Scientist: The target is the HicB-like antitoxin of toxin-antitoxin system domain-containing protein.

Target sequence: MIRTYQYYAIFNFAEDGINVTFPDLPGCITCGDSVDEALLMAKEALELFLDGEPVEDIPPPQWLMPELLNLKDKAYLIEASITYY

Starting nanobody, numbered sequentially: QVQLVETGGGLVQAGGSLRLSCATSGFTGYIFVAGWYRQAPGKERELVASIYALGGTRYADSVKGRFTISRDNAKNTISLEMNSLKPDDTAVYYCNITYKGGGYGENWGQGTQVTVSS

Predicted structure:
């Protein structure tokens, strides 16, 4: 069985790259050197975070429309698909 | 609880090398980012190097080309190899981790002193 999960990630554009965090998933963190790379890394980090978690333990997304306090930050909706055997 | 134990510090002459090690325990799940930080007397703690689960590394400009961060996931250890040490690298060095459901900055070890003499 495949389930699809969607969470917003915050992309923080820094001098040395893009820092990626998930407000609803504390500890789900990655980075990239470009937006395209950061999008790929965000998907992989989300998959890694959710892997092995029972469905009932996965937090529902609560951050539907982020209010970004930093003007350099951007929110991206990240989708991950998890296979359950 | 999360435990962080830093080792490998000491007194070394300028130009010398040290390898720091951070043993991590007391958590379950995956480490998403690990970092080495340092704090000299009278200064704020600063990030020295970080390593991400998916392979990315970041270094402070002052240590680029001289320091290398690495991790061993099987042993839950994070290492910092420090080469070409300078007196300005003198500080207490701390490791920290962010793991699934855990908070950055909530748990610190006692650190390991690095002293570089000229």
């Amino acid at each position: 069985m495949i389930r699809t999960y969607q969470y917003y990630a915050i992309f923080n554009f820094a001098e040395d790259g893009i820092n990626v965090t998930f407000p609803d998933l504390p500890g789900c963190i990655t980075c990239g050197d470009s937006v395209d790379e950061a999008l790929l890394m965000a998907k992989e980090a989300l998959e890694l975070f959710l892997d092995g978690e029972p469905v009932e333990d996965i937090p529902p997304p609560q951050w539907l429309m982020p209010e970004l306090l930093n003007l350099k930050d951007k929110a991206y909706l990240i989708e991950a698909s998890i296979t359950y055997y | 609880q999360v435990q962080l134990v830093e080792t490998g510090g000491g007194l070394v002459q300028a130009g010398g090398s040290l390898r720091l090690s951070c043993a991590t325990s007391g958590f379950t799940g995956y480490i998403f980012v690990a970092g080495w930080y340092r704090q000299a007397p009278g200064k704020e703690r600063e990030l020295v190097a970080s390593i991400y689960a998916l392979g990315g590394t970041r270094y402070a400009d002052s240590v680029k080309g001289r320091f290398t961060i690495s991790r061993d996931n099987a042993k839950n250890t994070i290492s910092l190899e420090m080469n070409s040490l300078k007196p300005d690298d003198t500080a207490v060095y701390y490791c920290n981790i962010t793991y699934k459901g855990g908070g950055y900055g909530e748990n610190w070890g006692q650190g390991t002193q690095v002293t570089v003499s000229s």

Colleague: All structures and binding outcomes here are predicted rather than measured.

Scientist: The binder's T98, in CDR3, rests against target G27 and I29. Does T98I weaken binding?

Colleague: Yes, it is predicted to, so the starting design remains the baseline. The mutant has no reliable pose, leaving no contacts to explain the loss.

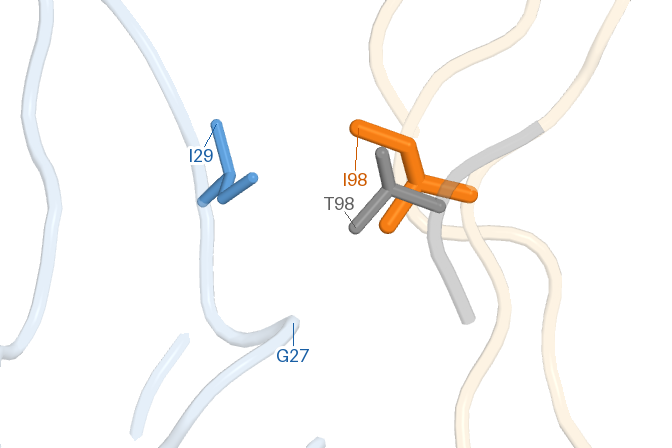
T98I beside target G27 and I29, with the old side chain gray, the new one orange and target residues blue. These views use one predicted model apiece and draw its polar contacts as dashes; the discussion ignores those that don't recur across predictions.

Scientist: In CDR2, Y52 lies against target I29, T30 and C31, and L54 against helix residues M41, E44 and A45. With Y52N+L54K, would binding get stronger?

Colleague: No, predicted binding weakens sharply, with no dependable pose. Replacing both with polar side chains probably sacrifices nonpolar packing, though either could be responsible.

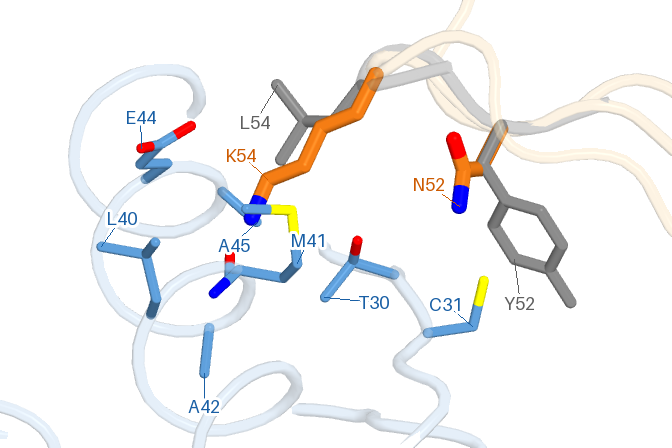
Y52N+L54K overlaid on the baseline pose, near target T30, C31, M41, E44 and A45.

Scientist: F32, in CDR1, touches target G27, C28, A45, L48 and F49. Should I expect F32W+L54F to boost binding?

Colleague: No, expect a steep decline. The pose becomes uncertain; perhaps the bulkier side chains crowd the target's helix.

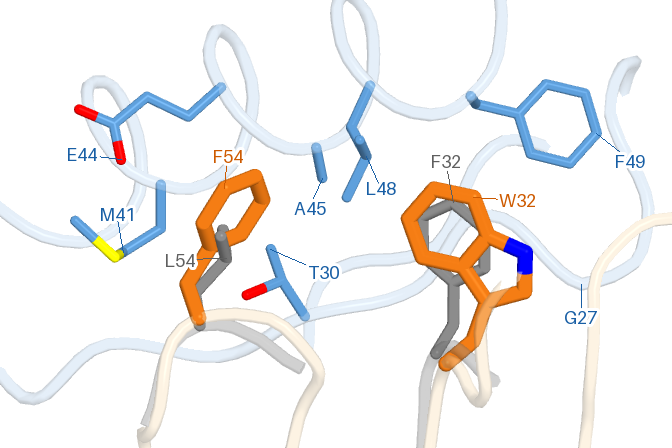
F32W+L54F near target G27, M41, A45, L48 and F49.

Scientist: Y30, also in CDR1, touches target L48. What is the net effect of Y30L?

Colleague: Essentially none is predicted, so the baseline stays. Leucine still meets L48, suggesting this contact needs neither ring nor hydroxyl.

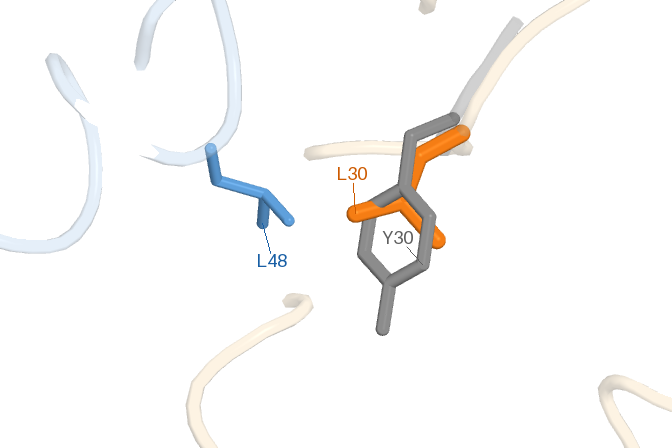
Y30L beside target L48.

Scientist: G101, in CDR3, makes a backbone-to-backbone hydrogen bond with target P26. Change it along with both central aromatics: is F32M+Y52W+G101L better, worse or a tie?

Colleague: Much worse in the prediction, with no trustworthy pose. Three contact points change together, so none can be singled out.

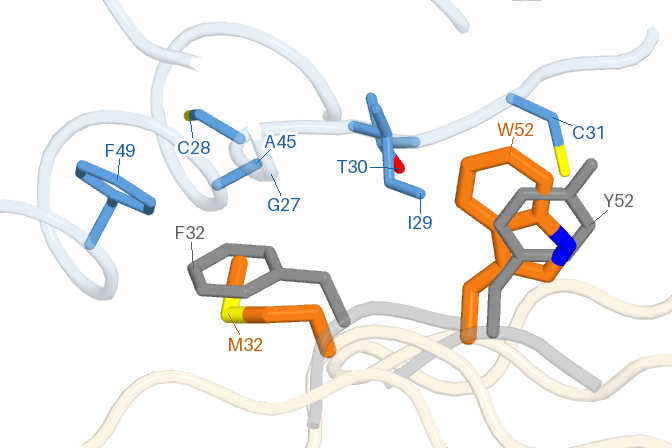
F32M+Y52W from this mutant, near target G27 through C31, A45 and F49.

Scientist: Does F32V+G101Y, altering the contacts with the target's helix and P26, weaken binding?

Colleague: Yes, predicted binding falls and the pose is unresolved. Valine may reach too little of the target, or the binder's loop may need glycine's flexibility.

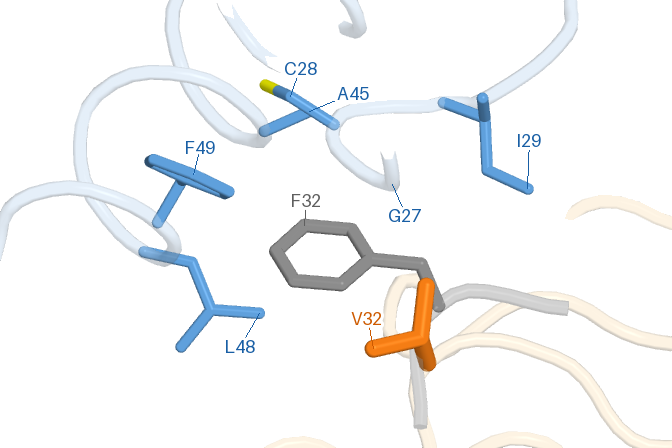
F32V from this mutant, near target G27, C28, A45, L48 and F49.

Scientist: F32 bridges the target's G27 loop and its helix. If the binder carried F32I alone, would binding strengthen?

Colleague: No, it is expected to stay about the same, and the baseline stands. I32 touches only target G27 and I29, while the binder's T98 loses both. The contacts don't explain why giving up the helix costs so little.

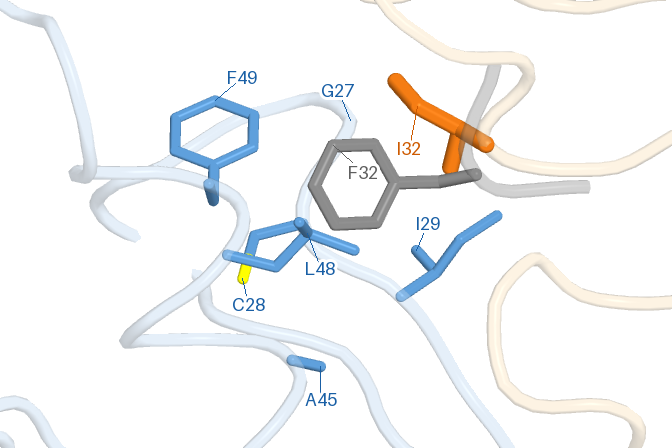
F32I near target G27, C28, I29, A45, L48 and F49.

Scientist: Now also replace the leucine against the helix and the glycine bonded to P26. Should I expect a boost from F32I+L54P+G101P?

Colleague: No, expect a large drop, with no convincing pose. Since F32I alone is tolerated, the prolines are the suspects: they restrict the backbone and lack an amide hydrogen to donate.

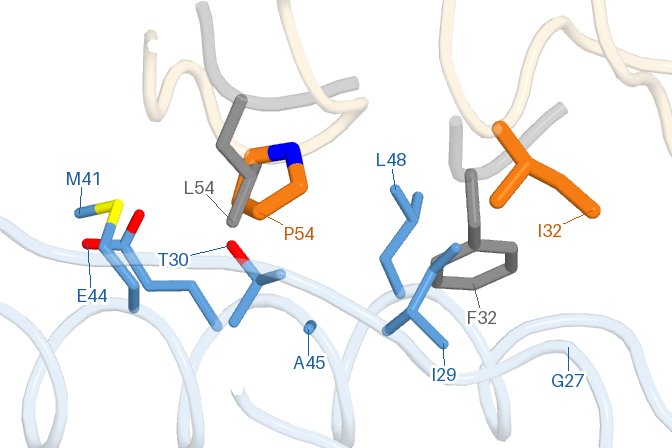
L54P+F32I from this mutant, near target G27, I29, M41, E44 and A45.

Scientist: What is the net effect of L54S alone, where leucine meets target M41, E44 and A45?

Colleague: A predicted loss, and the pose is uncertain. Small, polar serine probably cannot cover that patch.

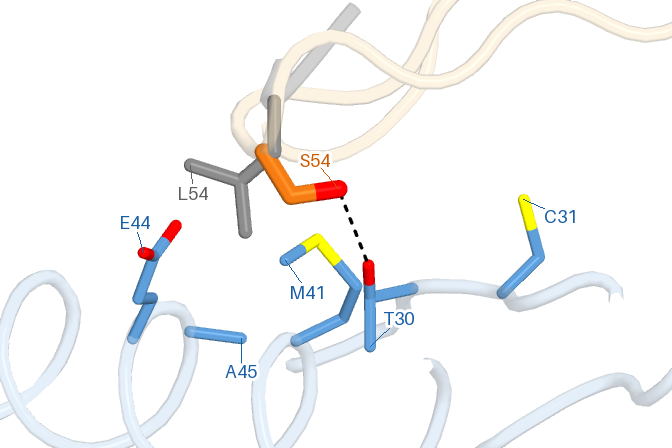
L54S near target M41, E44 and A45.

Scientist: And L54Y, against the same patch: better, worse or a tie?

Colleague: Far worse, as modelled, again without a reliable pose. With both smaller and larger side chains losing, the site seems to suit leucine's size and nonpolar character.

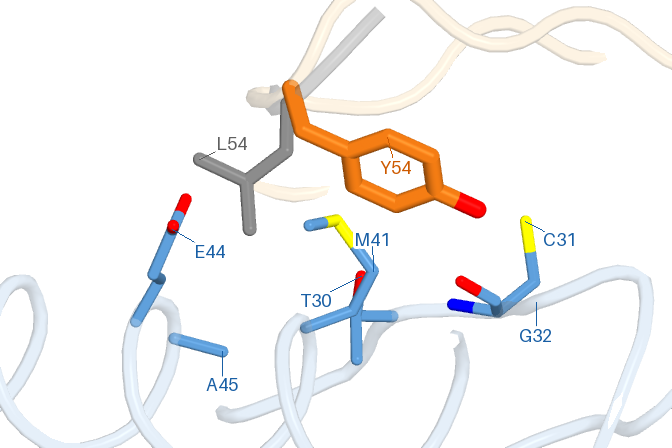
L54Y overlaid on the baseline pose, near target M41, E44 and A45.

Scientist: A53 sits between the binder's strand contact, Y52, and helix contact, L54, and only grazes target L48. Should I expect Y52F+A53P+L54I to boost binding?

Colleague: No, expect a sharp decline, with no settled pose. Two changes look conservative, but a lost hydroxyl, a stiffened backbone or different branching could each disturb CDR2.

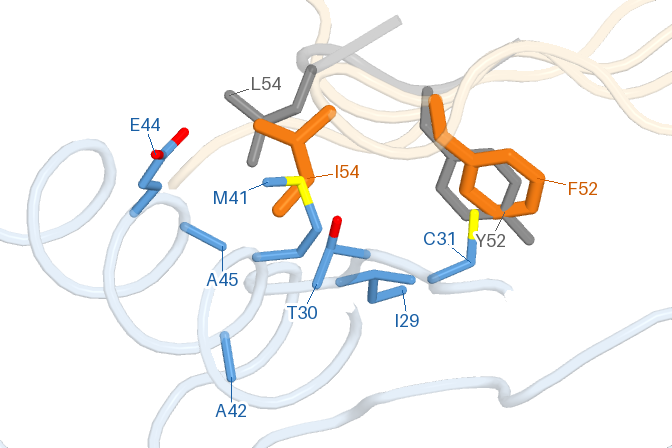
Y52F+L54I from this mutant, overlaid on the baseline pose near target I29, T30, C31, M41 and A45.

Scientist: R58, in CDR2, touches target D16 and C31, hydrogen-bonds to D16's backbone and forms a salt bridge with D33. Does F32I+R58N weaken binding?

Colleague: Yes, greatly, in the prediction, and no dependable pose emerges. F32I alone is neutral, which points to R58N, at least in this pairing. Asparagine lacks arginine's reach and charge.

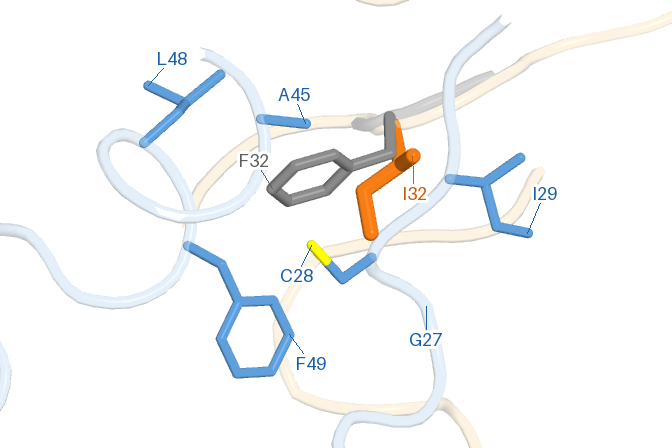
F32I from this mutant, overlaid on the baseline pose near target G27, I29, A45 and F49.

Scientist: Y30 touches target L48, V33 in CDR1 touches I29, and G56 in CDR2 just brushes C31. With Y30L+V33N+G56Q, would binding get stronger?

Colleague: Yes, it is predicted to, and this becomes the baseline. N33 keeps the I29 contact and hydrogen-bonds to its backbone. Q56 hydrogen-bonds to target T30 and the backbone of C31. Amide side chains plausibly suit this strand's available polar groups, though neither change is tested alone.

Meanwhile, L30 has no steady contact, F32 leaves G27, and R58 loses its bond to D16. The binder's T98 trades its I29 contact for a hydrogen bond to G27's backbone.

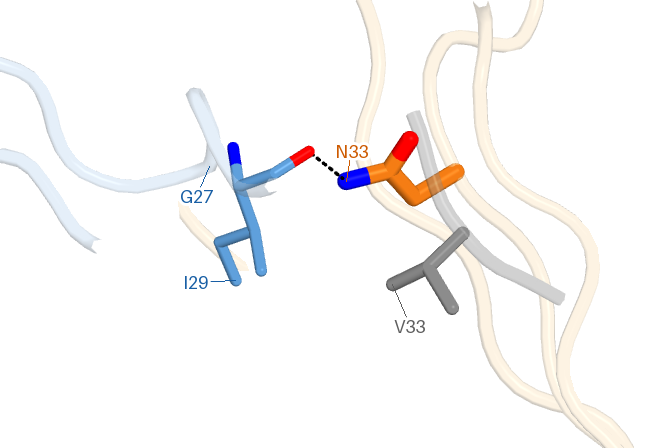
V33N from this mutant, beside target G27 and I29.

Scientist: R58 now leans on target C31, and T98 touches and bonds to G27. What is the net effect of R58H+T98I?

Colleague: A large predicted gain, making this the baseline. H58 only skims target D16, while I98 packs against G27 and I29. L30 regains L48, F32 regains G27, and the binder's K100 switches its backbone partner from target D51 to F49. N33 loses its hydrogen bond to I29.

Better nonpolar packing may be the reason. T98I alone hurts the starting design, so its effect apparently depends on the surrounding residues.

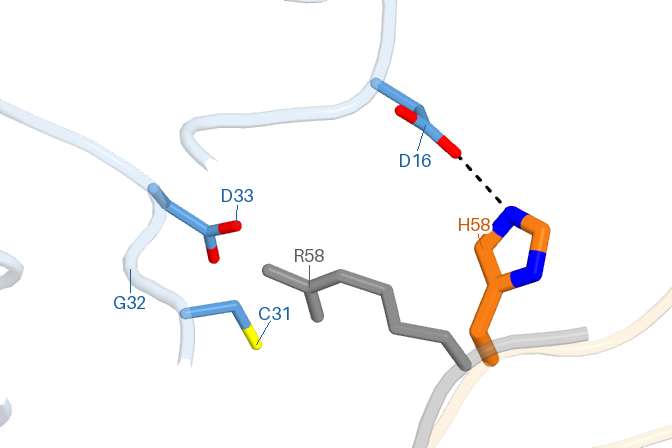
R58H from this mutant, near target D16, C31, G32 and D33.

Scientist: Y52 still lies along target I29, T30 and C31. Is Y52H better, worse or a tie?

Colleague: Much worse by prediction, with no credible pose. The smaller, more polar ring probably covers the strand less well.

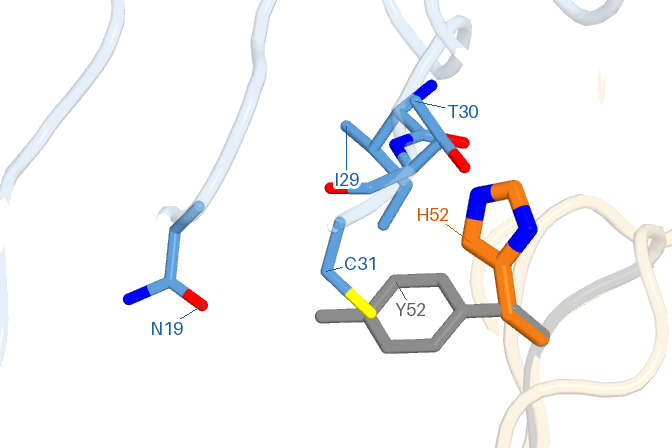
Y52H overlaid on the baseline pose, near target N19, I29, T30 and C31.

Scientist: H58 makes only that faint contact with target D16. Does H58R weaken binding?

Colleague: No, predicted binding strengthens, and the baseline takes this change. Arginine forms salt bridges with target D16 and D33, bonds to D16's backbone and touches C31. Its long, positive side chain seems well matched to these acids. The reversal also isolates T98I as the source of the earlier paired gain.

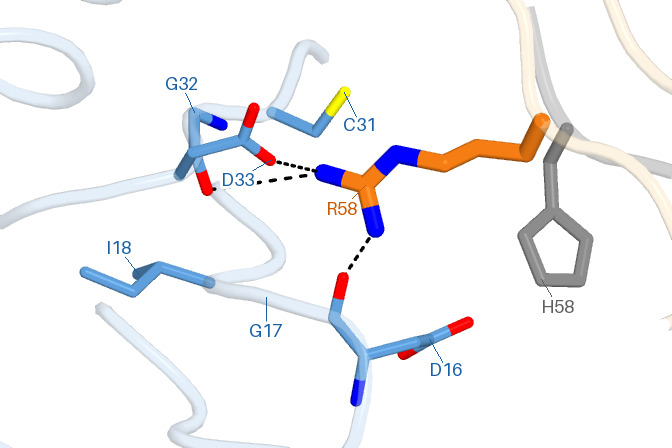
H58R near target D16, C31 and D33.

Scientist: I98 sits against target G27 and I29. If the binder carried I98L, would binding improve?

Colleague: No, it is expected to weaken. Leucine touches the same residues, but G101 loses its bond to target P26. R58 loses the D33 salt bridge, while gaining packing with D16 and a hydrogen bond to N19. The different branching may shift how the binder sits.

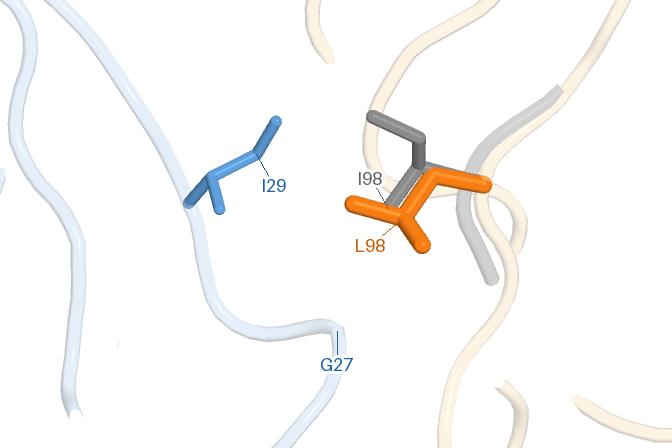
I98L beside target G27 and I29.

Scientist: Y99, in CDR3, scarcely contacts target P26 and G27. Should I expect Y99F to boost binding?

Colleague: No, expect a large decline. F99 has no steady target contact, I98 loses I29, and G101 loses its P26 bond, although K100 gains bonds to the backbones of target L48 and D51. The tyrosine hydroxyl may help hold CDR3 in shape.

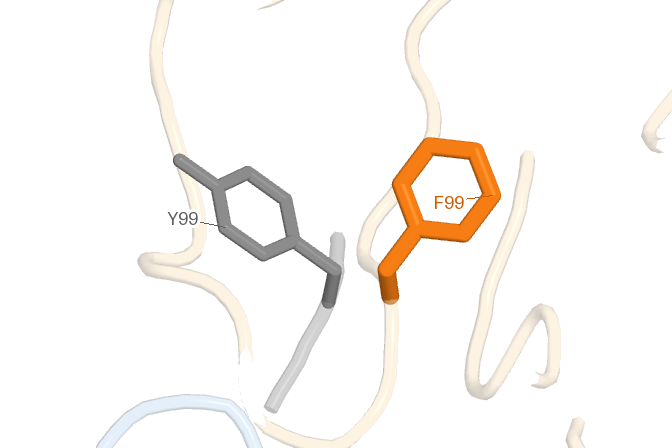
Y99F, with no target residue near enough to be drawn.

Scientist: Which design is best overall?

Colleague: The one carrying Y30L+V33N+G56Q+T98I, with R58 restored. It has a confidently modelled interface and is predicted to bind far better than the start.

Its sequence: QVQLVETGGGLVQAGGSLRLSCATSGFTGLIFNAGWYRQAPGKERELVASIYALGQTRYADSVKGRFTISRDNAKNTISLEMNSLKPDDTAVYYCNIIYKGGGYGENWGQGTQVTVSS

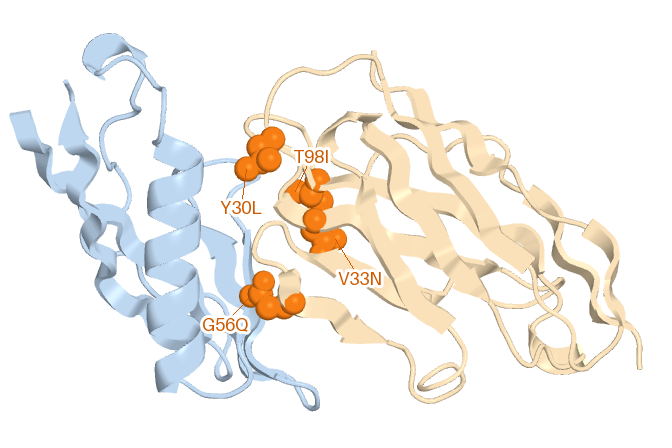
The final complex, with the target pale blue, the binder pale orange and side chains that differ from the start as orange spheres.

Scientist: What does this target want from a binder?

Colleague: The predictions favor nonpolar packing bordered by polar contacts. On the binder, that means Y52 along the target's I29 to C31 strand, L54 against its helix, and F32 between loop and helix, though isoleucine there ties in the starting design. Position 30 accepts tyrosine or leucine. Amides at 33 and 56 arrive together with a gain, and in that improved background, position 98 prefers isoleucine to threonine or leucine.

Around this core, the models favor R58 facing target D16 and D33, and keep K100's salt bridge to E53 and G101's backbone bond to P26. They argue against serine or tyrosine at 54, histidine at 52, and removing Y99's hydroxyl. Prolines in the contact loops and replacements of G101 also fare poorly, although they appear only in combinations.